# Mutations in a nanobody against a transcobalamin-like domain protein

The target was a transcobalamin-like C-terminal domain-containing protein from Bacillaceae.

Target sequence: MKKFNWIFLLLTLSMFIVGCQANDQTSNTNGTVTITISENKQEEIIATKEIELNDETNLMTLMEENFDIVVEGDGFITAIEGEEQVPDNNLYWMYTVNGEQANVGASDFELSPNDKVNFDLQEVSY

Starting nanobody, numbered sequentially: EVQLVESGGGTVQPGGSLRLSCEVSGTSSALLIMGWDRQAPGKQRELVATIVLYSYKKYADSVKGRFAISRDKDKNTVYLEMNNLKPEDTAVYYCDVLYVPSDTGERRTSWGQGTQVTVSS

This is the structural model for those sequences.
Amino acid sequence: MKKFNWIFLLLTLSMFIVGCQANDQTSNTNGTVTITISENKQEEIIATKEIELNDETNLMTLMEENFDIVVEGDGFITAIEGEEQVPDNNLYWMYTVNGEQANVGASDFELSPNDKVNFDLQEVSY
Amino acid sequence: EVQLVESGGGTVQPGGSLRLSCEVSGTSSALLIMGWDRQAPGKQRELVATIVLYSYKKYADSVKGRFAISRDKDKNTVYLEMNNLKPEDTAVYYCDVLYVPSDTGERRTSWGQGTQVTVSS
Repeated sequence: MKKFNWIFLLLTLSMFIVGCQANDQTSNTNGTVTITISENKQEEIIATKEIELNDETNLMTLMEENFDIVVEGDGFITAIEGEEQVPDNNLYWMYTVNGEQANVGASDFELSPNDKVNFDLQEVSY
Repeated sequence: EVQLVESGGGTVQPGGSLRLSCEVSGTSSALLIMGWDRQAPGKQRELVATIVLYSYKKYADSVKGRFAISRDKDKNTVYLEMNNLKPEDTAVYYCDVLYVPSDTGERRTSWGQGTQVTVSS
């Protein structure tokens, strides 16, 4: 009856794999986020991507890796996917996270699994 | 509703400098634009400077290179550093904000009561 020894070796390998998974579970950075690029208060969708975090949670870094963006100054996105903001017409790239207007720049925002981000080119004026 | 309190106005000689401050307080809100307008006697109110979030700055042509707007991330405070002041800069300076209240999600504007800047020649 040699089947039990082989099963024991598989269980030992499984215990090693479980140990590796335990080390992997220490991060909430595994998972996906959804980033949508739109215009005119989401009336026109340019792109939507589901992006794996893979231990990268910085919003600016994910934008740089997954979209064609232009960044000016200390981390201001001025163009996304070839669509440039037009400050003279009060058109700016704004973003929300889970439907809430962000109050920090993208370089200062850390994402969580299942976050829904929307960058929208919209009129912002008094 | 937010409250805006301006400070830092006063009287200076031509060529002088002033720093205006505006502290914004109230319920939790996203501040989209913070800025400064001014109104001189007998004139229309005019935009002086704005900052969108923490980054994009816009100035009236008459103040470019002399005025600098900035915002404190840790305090909802906007500043206007005014250098090389001229008699034509004499005005009441108003702080203003465009914000999004977390309860409604709808954009709103608010204005301060103003602070006097006088440049006497």

Every structure and effect described here was predicted, and none was measured.

1. The CDR3 mutation R107W made the nanobody a poorer predicted binder than the starting design. The arginine had lain against target V124 and hydrogen-bonded to target Q122 and the backbone of E123, despite the like charge of K41 nearby. Tryptophan would remove that repulsion but probably sacrifice the bonds, although the mutant could not be placed reliably enough to tell.

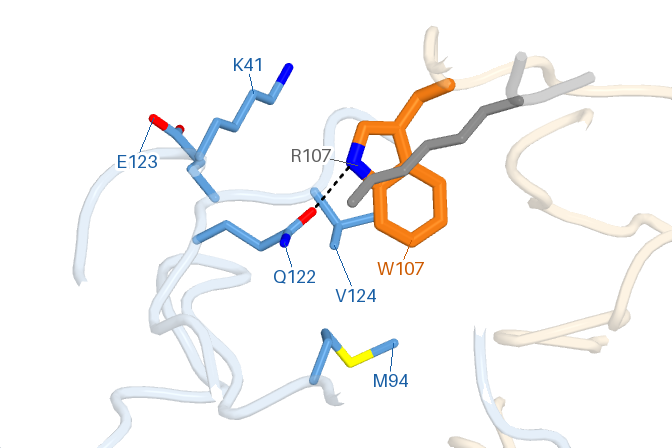
R107W is shown with the old side chain in gray, the new one in orange, and target K41, M94, Q122, E123 and V124 in blue. The close-ups each come from a single predicted structure, whose polar contacts are dashed; some don't hold up in repeat predictions, and the text doesn't count them.

2. Y54P in CDR2, combined with L98I in CDR3, underperformed the starting design in silico. The tyrosine had contacted target N103 and V104, hydrogen-bonding to the N103 backbone, and the leucine had rested on target Y126. Proline may have distorted CDR2, but no dependable complex emerged and the two effects could not be separated.

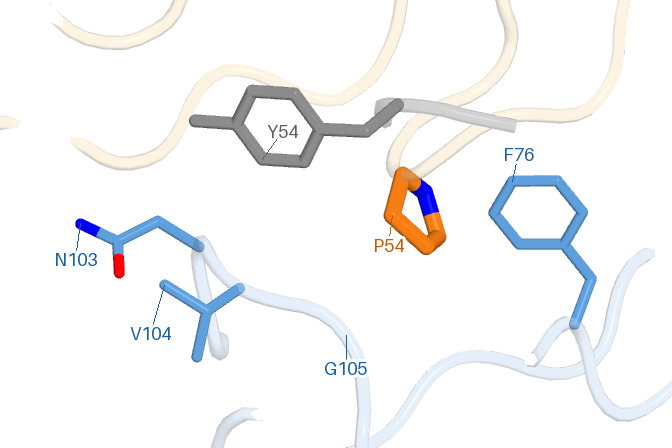
Y54P is overlaid on the earlier design's pose, near target F76, N103, V104 and G105.

3. Y54G outperformed the starting design in silico and became the current lead. Glycine kept none of the tyrosine's contacts, and a few were lost elsewhere, including a salt bridge from framework K73 to target D108. In exchange, binder V52 reached target F76, and binder L53 reached target Y95 and N103. A small, flexible residue probably let its hydrophobic neighbors settle closer.

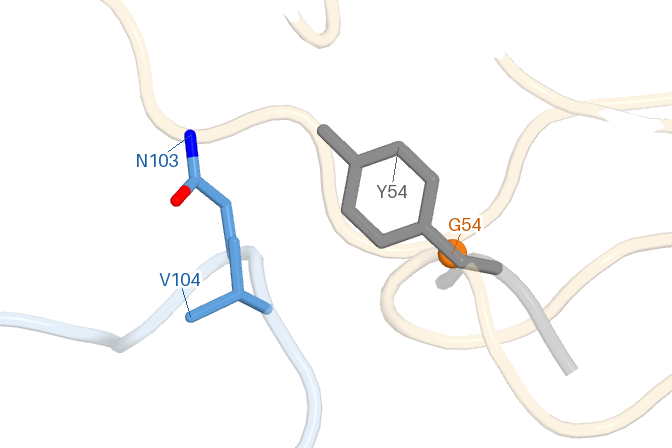
Y54G is shown beside target N103 and V104.

4. T109K in CDR3 was level with the current lead in the calculation and was not kept. Lysine leaned on target Y126, as threonine had. The salt bridge from binder K73 returned, while binder I33 and D96 lost touch with that tyrosine, so gains and losses may have cancelled.

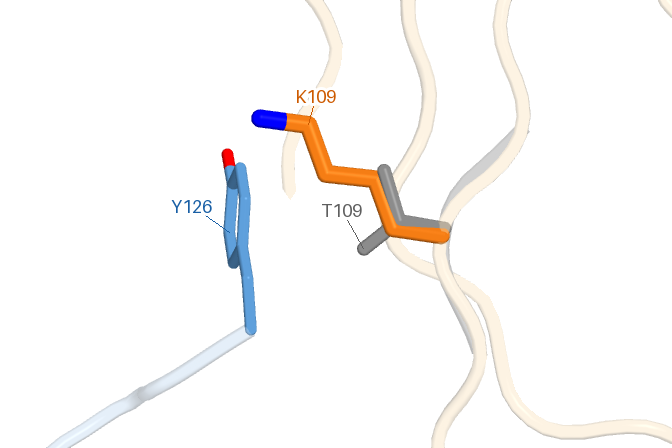
T109K is shown with target Y126.

5. The CDR1 mutation L31I left predicted binding about the same and was set aside. Both isomers only grazed target N103, which presumably gave their different branching little chance to matter.

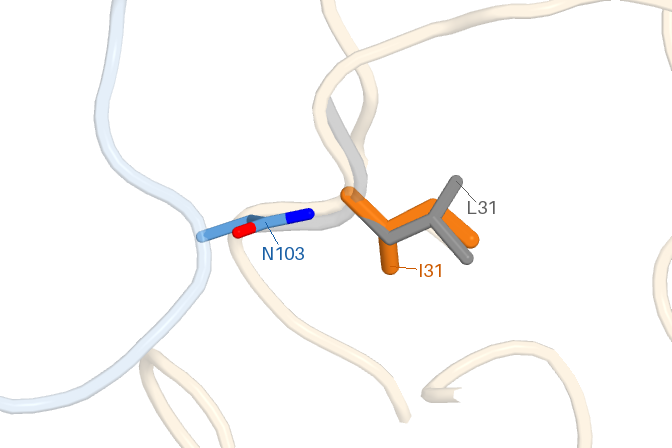
L31I appears next to target N103.

6. T109L was neither favored nor disfavored by the calculation, and the current lead stood. Leucine preserved the contact with target Y126, while binder D96 lost its hydrogen bond there and binder R107 traded one hydrogen bond for another. Threonine, lysine and leucine all offer aliphatic carbon, which may have been all the ring needed.

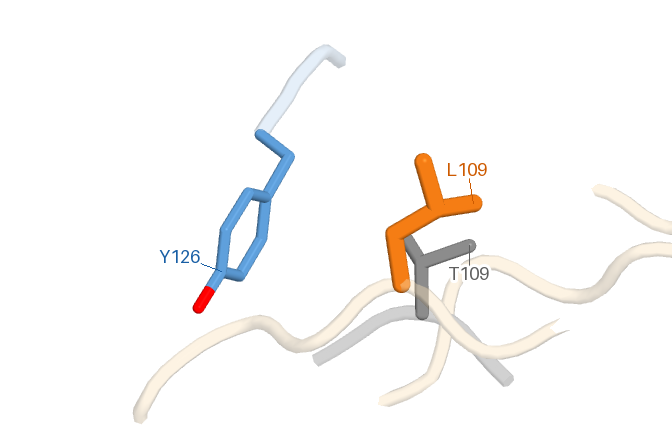
T109L is drawn beside target Y126.

7. The CDR3 charge reversal R108E gave a better predicted binder, which became the current lead. Neither residue engaged the target consistently. Elsewhere, binder K73 regained its salt bridge to target D108, and binder T50 met target Y126 as binder D96 lost its packing there. The effect was presumably indirect, through loop conformation or overall charge, since local contacts did not explain it.

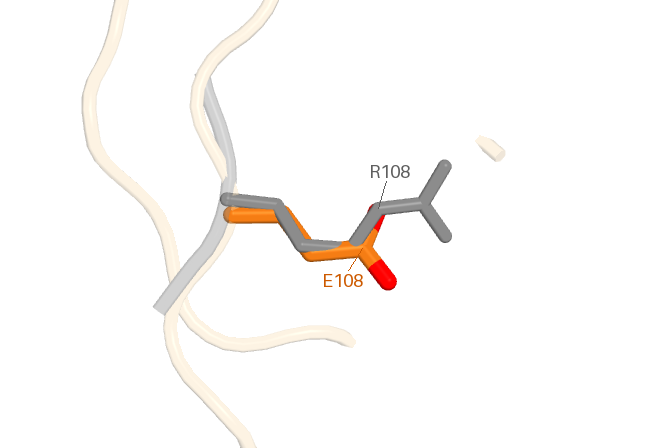
R108E is shown with no target residue near enough to draw.

8. A mutant carrying V52P and Y56W in CDR2 and V100T in CDR3 was strongly disfavored by the calculation. In the current lead, V52 and Y56 together covered a largely hydrophobic patch of target F76, T78, P87 and Y92, and binder V100 touched target Q101. Proline or the larger ring could have spoiled that fit, but the mutant's placement was too uncertain to assign a cause.

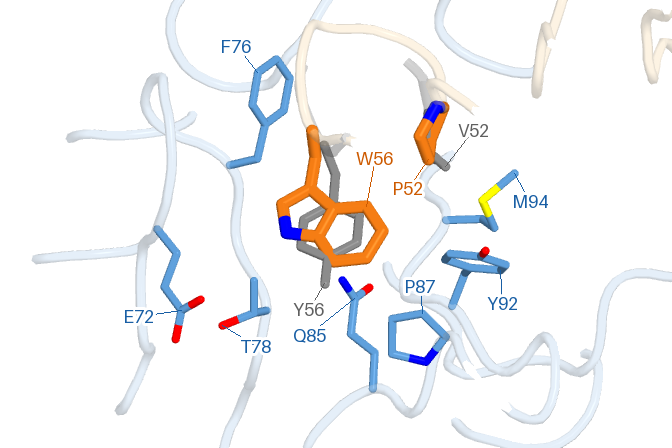
Y56W and V52P are shown among target residues including F76, T78, P87 and Y92.

9. With A30F in CDR1, the nanobody was a far poorer predicted binder than the current lead. Alanine had sat against target Q101, and phenylalanine touched both that residue and target E100. The contacts did not account for so large a drop, although a bulky nonpolar ring may have shielded these polar side chains from water without offering them hydrogen bonds.

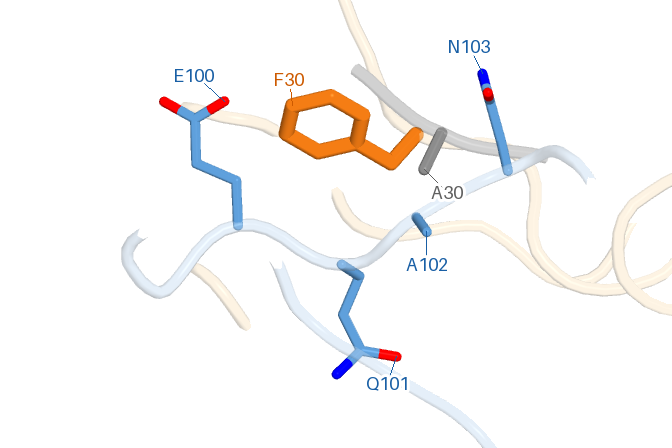
A30F is shown with target E100, Q101, A102 and N103.

10. V52F underperformed the current lead in silico by a wide margin. Phenylalanine met the same target rings as valine, F76 and Y92, but binder S55 lost its hold on target D74 and F76, and binder Y56 left target T78. The extra bulk apparently displaced neighboring CDR2 residues, even though the chemistry suited an aromatic patch.

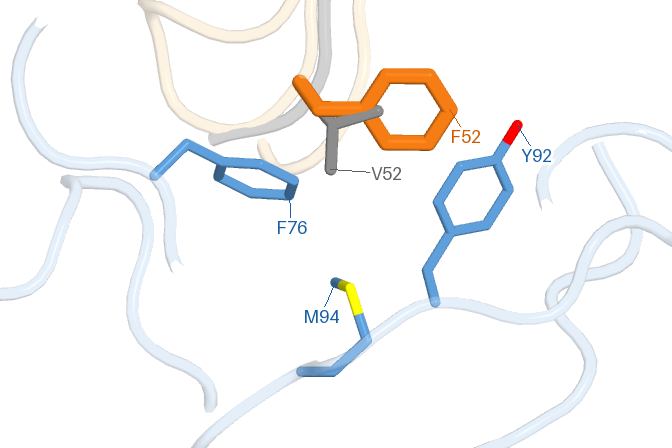
V52F appears with target F76, Y92 and M94.

11. K58R in CDR2, paired with T109K, was favored by the calculation, and both mutations entered the current lead. Whereas K58 had only brushed target P87, arginine lay against it, hydrogen-bonded to its backbone and formed a salt bridge with target D88, as a broad guanidinium group can. Binder K109 contacted target Y126, and the backbone of binder L31 bonded to target N103. The earlier neutrality of T109K pointed toward the arginine, but that comparison involved a different lead.

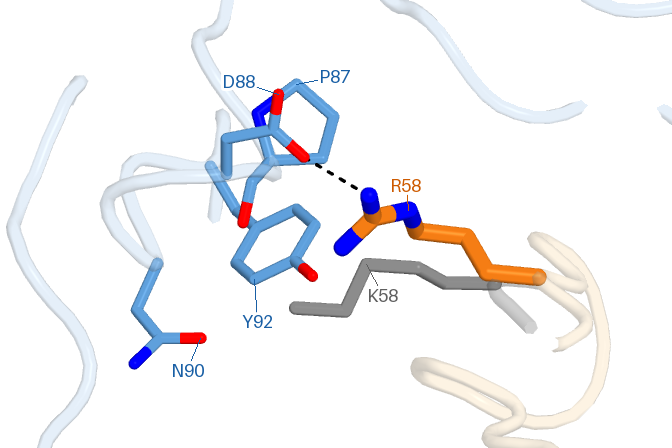
K58R is shown near target P87, D88, N90 and Y92.

12. L31I, the CDR2 mutation S55A and L98I together roughly matched the current lead in silico and were not adopted. Binder position 31 lost its hydrogen bond to target N103, while binder I98 touched target V124 as well as Y126. Alanine retained serine's contact with target F76 and bonded to target D74 backbone to backbone, which required no hydroxyl.

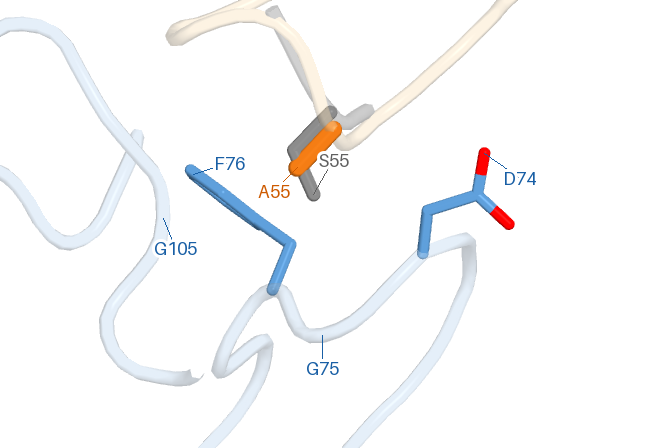
S55A is drawn with target D74, G75, F76 and G105.

13. L98I alone made no appreciable difference to predicted binding, so the current lead was retained. Either isomer rested on target Y126. Binder I33 shifted from that ring to target Y92 and binder Y56 gained a hydrogen bond to target Q85, but losses at binder L31 and T50 may have offset these changes.

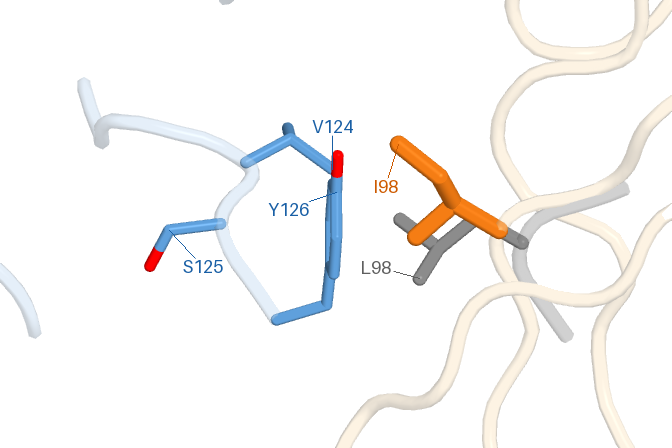
L98I is shown beside target V124, S125 and Y126.

14. S55A and L98I, joined by S102K in CDR3, outperformed the current lead in silico, and all three were carried forward. A55 still engaged target D74 and F76, and binder I98 stayed on target Y126, which binder R107 now also touched. Comparison with the two preceding mutants hinted at a role for the lysine, perhaps through long-range attraction to an acidic target. However, it was never tested alone and, like the serine before it, made no lasting contact.

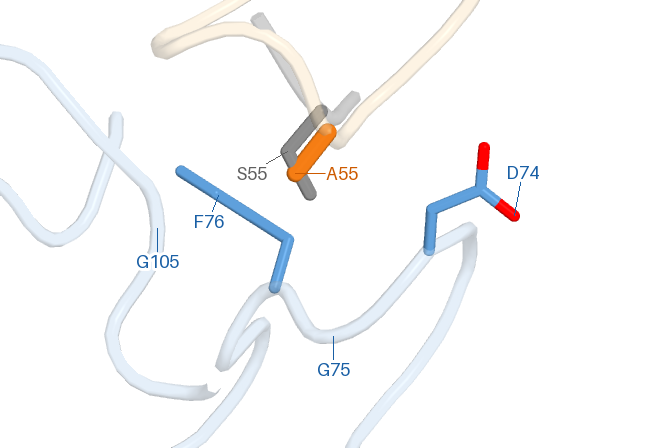
S55A appears alongside target D74, G75, F76 and G105.

15. The calculation was indifferent to E108F, which was not kept. Glutamate and phenylalanine each only skimmed target Y126. The tolerance of such different side chains suggested that the earlier gain at binder position 108 owed more to removing arginine than to adding a negative charge.

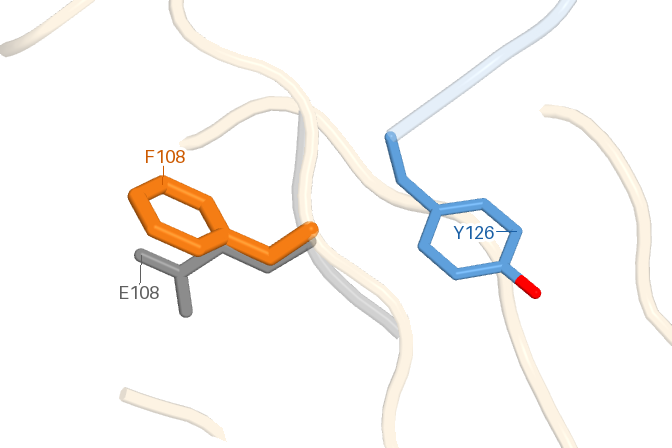
E108F is shown with target Y126.

16. A30S yielded a predicted binder on a par with the current lead, and alanine stayed. Serine kept the contact with target Q101 and added a hydrogen bond to its backbone. Binder K102 formed a salt bridge with target E100, while binder L31 lost its bond to target N103. Set against A30F, this suggested that small size mattered more here than polarity.

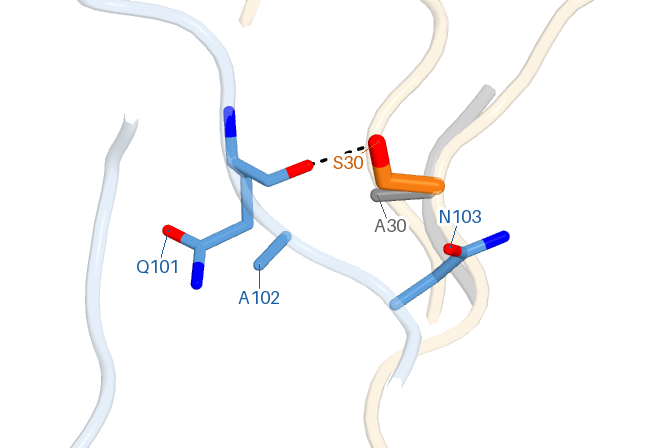
A30S is drawn near target Q101, A102 and N103.

17. A55S with K109Q was disfavored by the calculation relative to the current lead. Serine preserved the backbone bond to target D74 but leaned on that residue instead of F76, and glutamine, like lysine, touched target Y126. The lost aromatic contact, the lost positive charge or both could have been responsible.

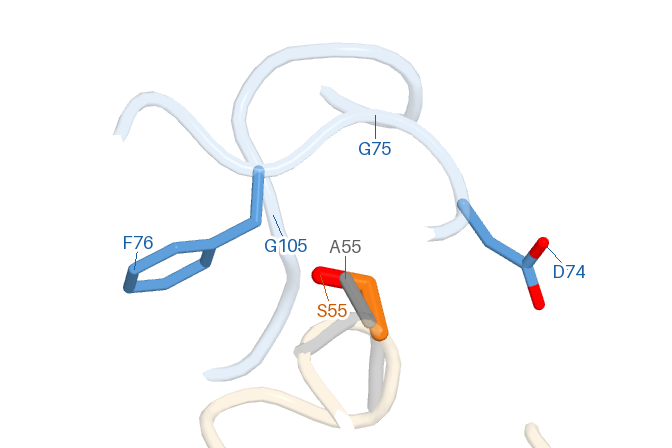
A55S is shown with target D74, G75, F76 and G105.

The best design overall was mutant 14, a far better predicted binder than the starting nanobody, with a confidently modelled interface. It carried Y54G, S55A, K58R, L98I, S102K, R108E and T109K.

Final sequence: EVQLVESGGGTVQPGGSLRLSCEVSGTSSALLIMGWDRQAPGKQRELVATIVLGAYKRYADSVKGRFAISRDKDKNTVYLEMNNLKPEDTAVYYCDVIYVPKDTGEREKSWGQGTQVTVSS

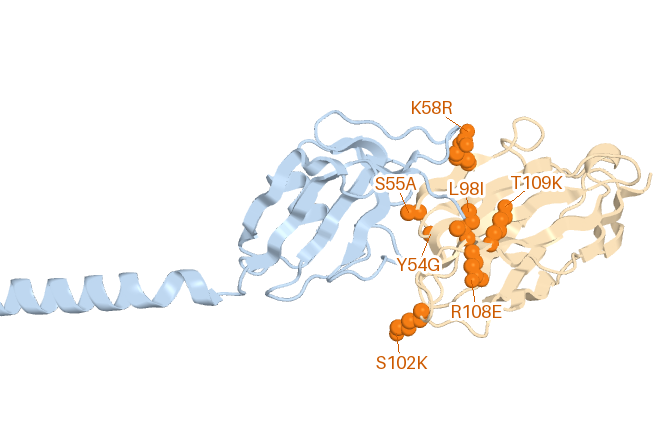
The final complex is shown with the target in pale blue, the binder in pale orange, and the side chains that differ from the start as orange spheres.

The predictions favored an interface built around CDR2, with binder V52, L53 and Y56 covering the hydrophobic surface of target F76, P87, Y92 and M94. Small residues accompanied them: glycine at 54, and at 55 an alanine whose backbone bonded to target D74. Around this core, binder K57, R58 and K73 supplied positive partners for target D74, D88 and D108, respectively.

In the other loops, the calculation preferred a small residue at binder position 30, facing target Q101. Binder L32 and I33 provided hydrophobic cover for target V124, and binder R107 hydrogen-bonded to target Q101 and Q122. Target Y126 accepted several side chains with aliphatic surface at binder positions 98 and 109.

On these predictions, the substitutions to avoid were large aromatics at binder positions 30, 52 and 107, while arginine at 108 was better replaced. Proline in CDR2 was also suspect, although it was only tried alongside other mutations.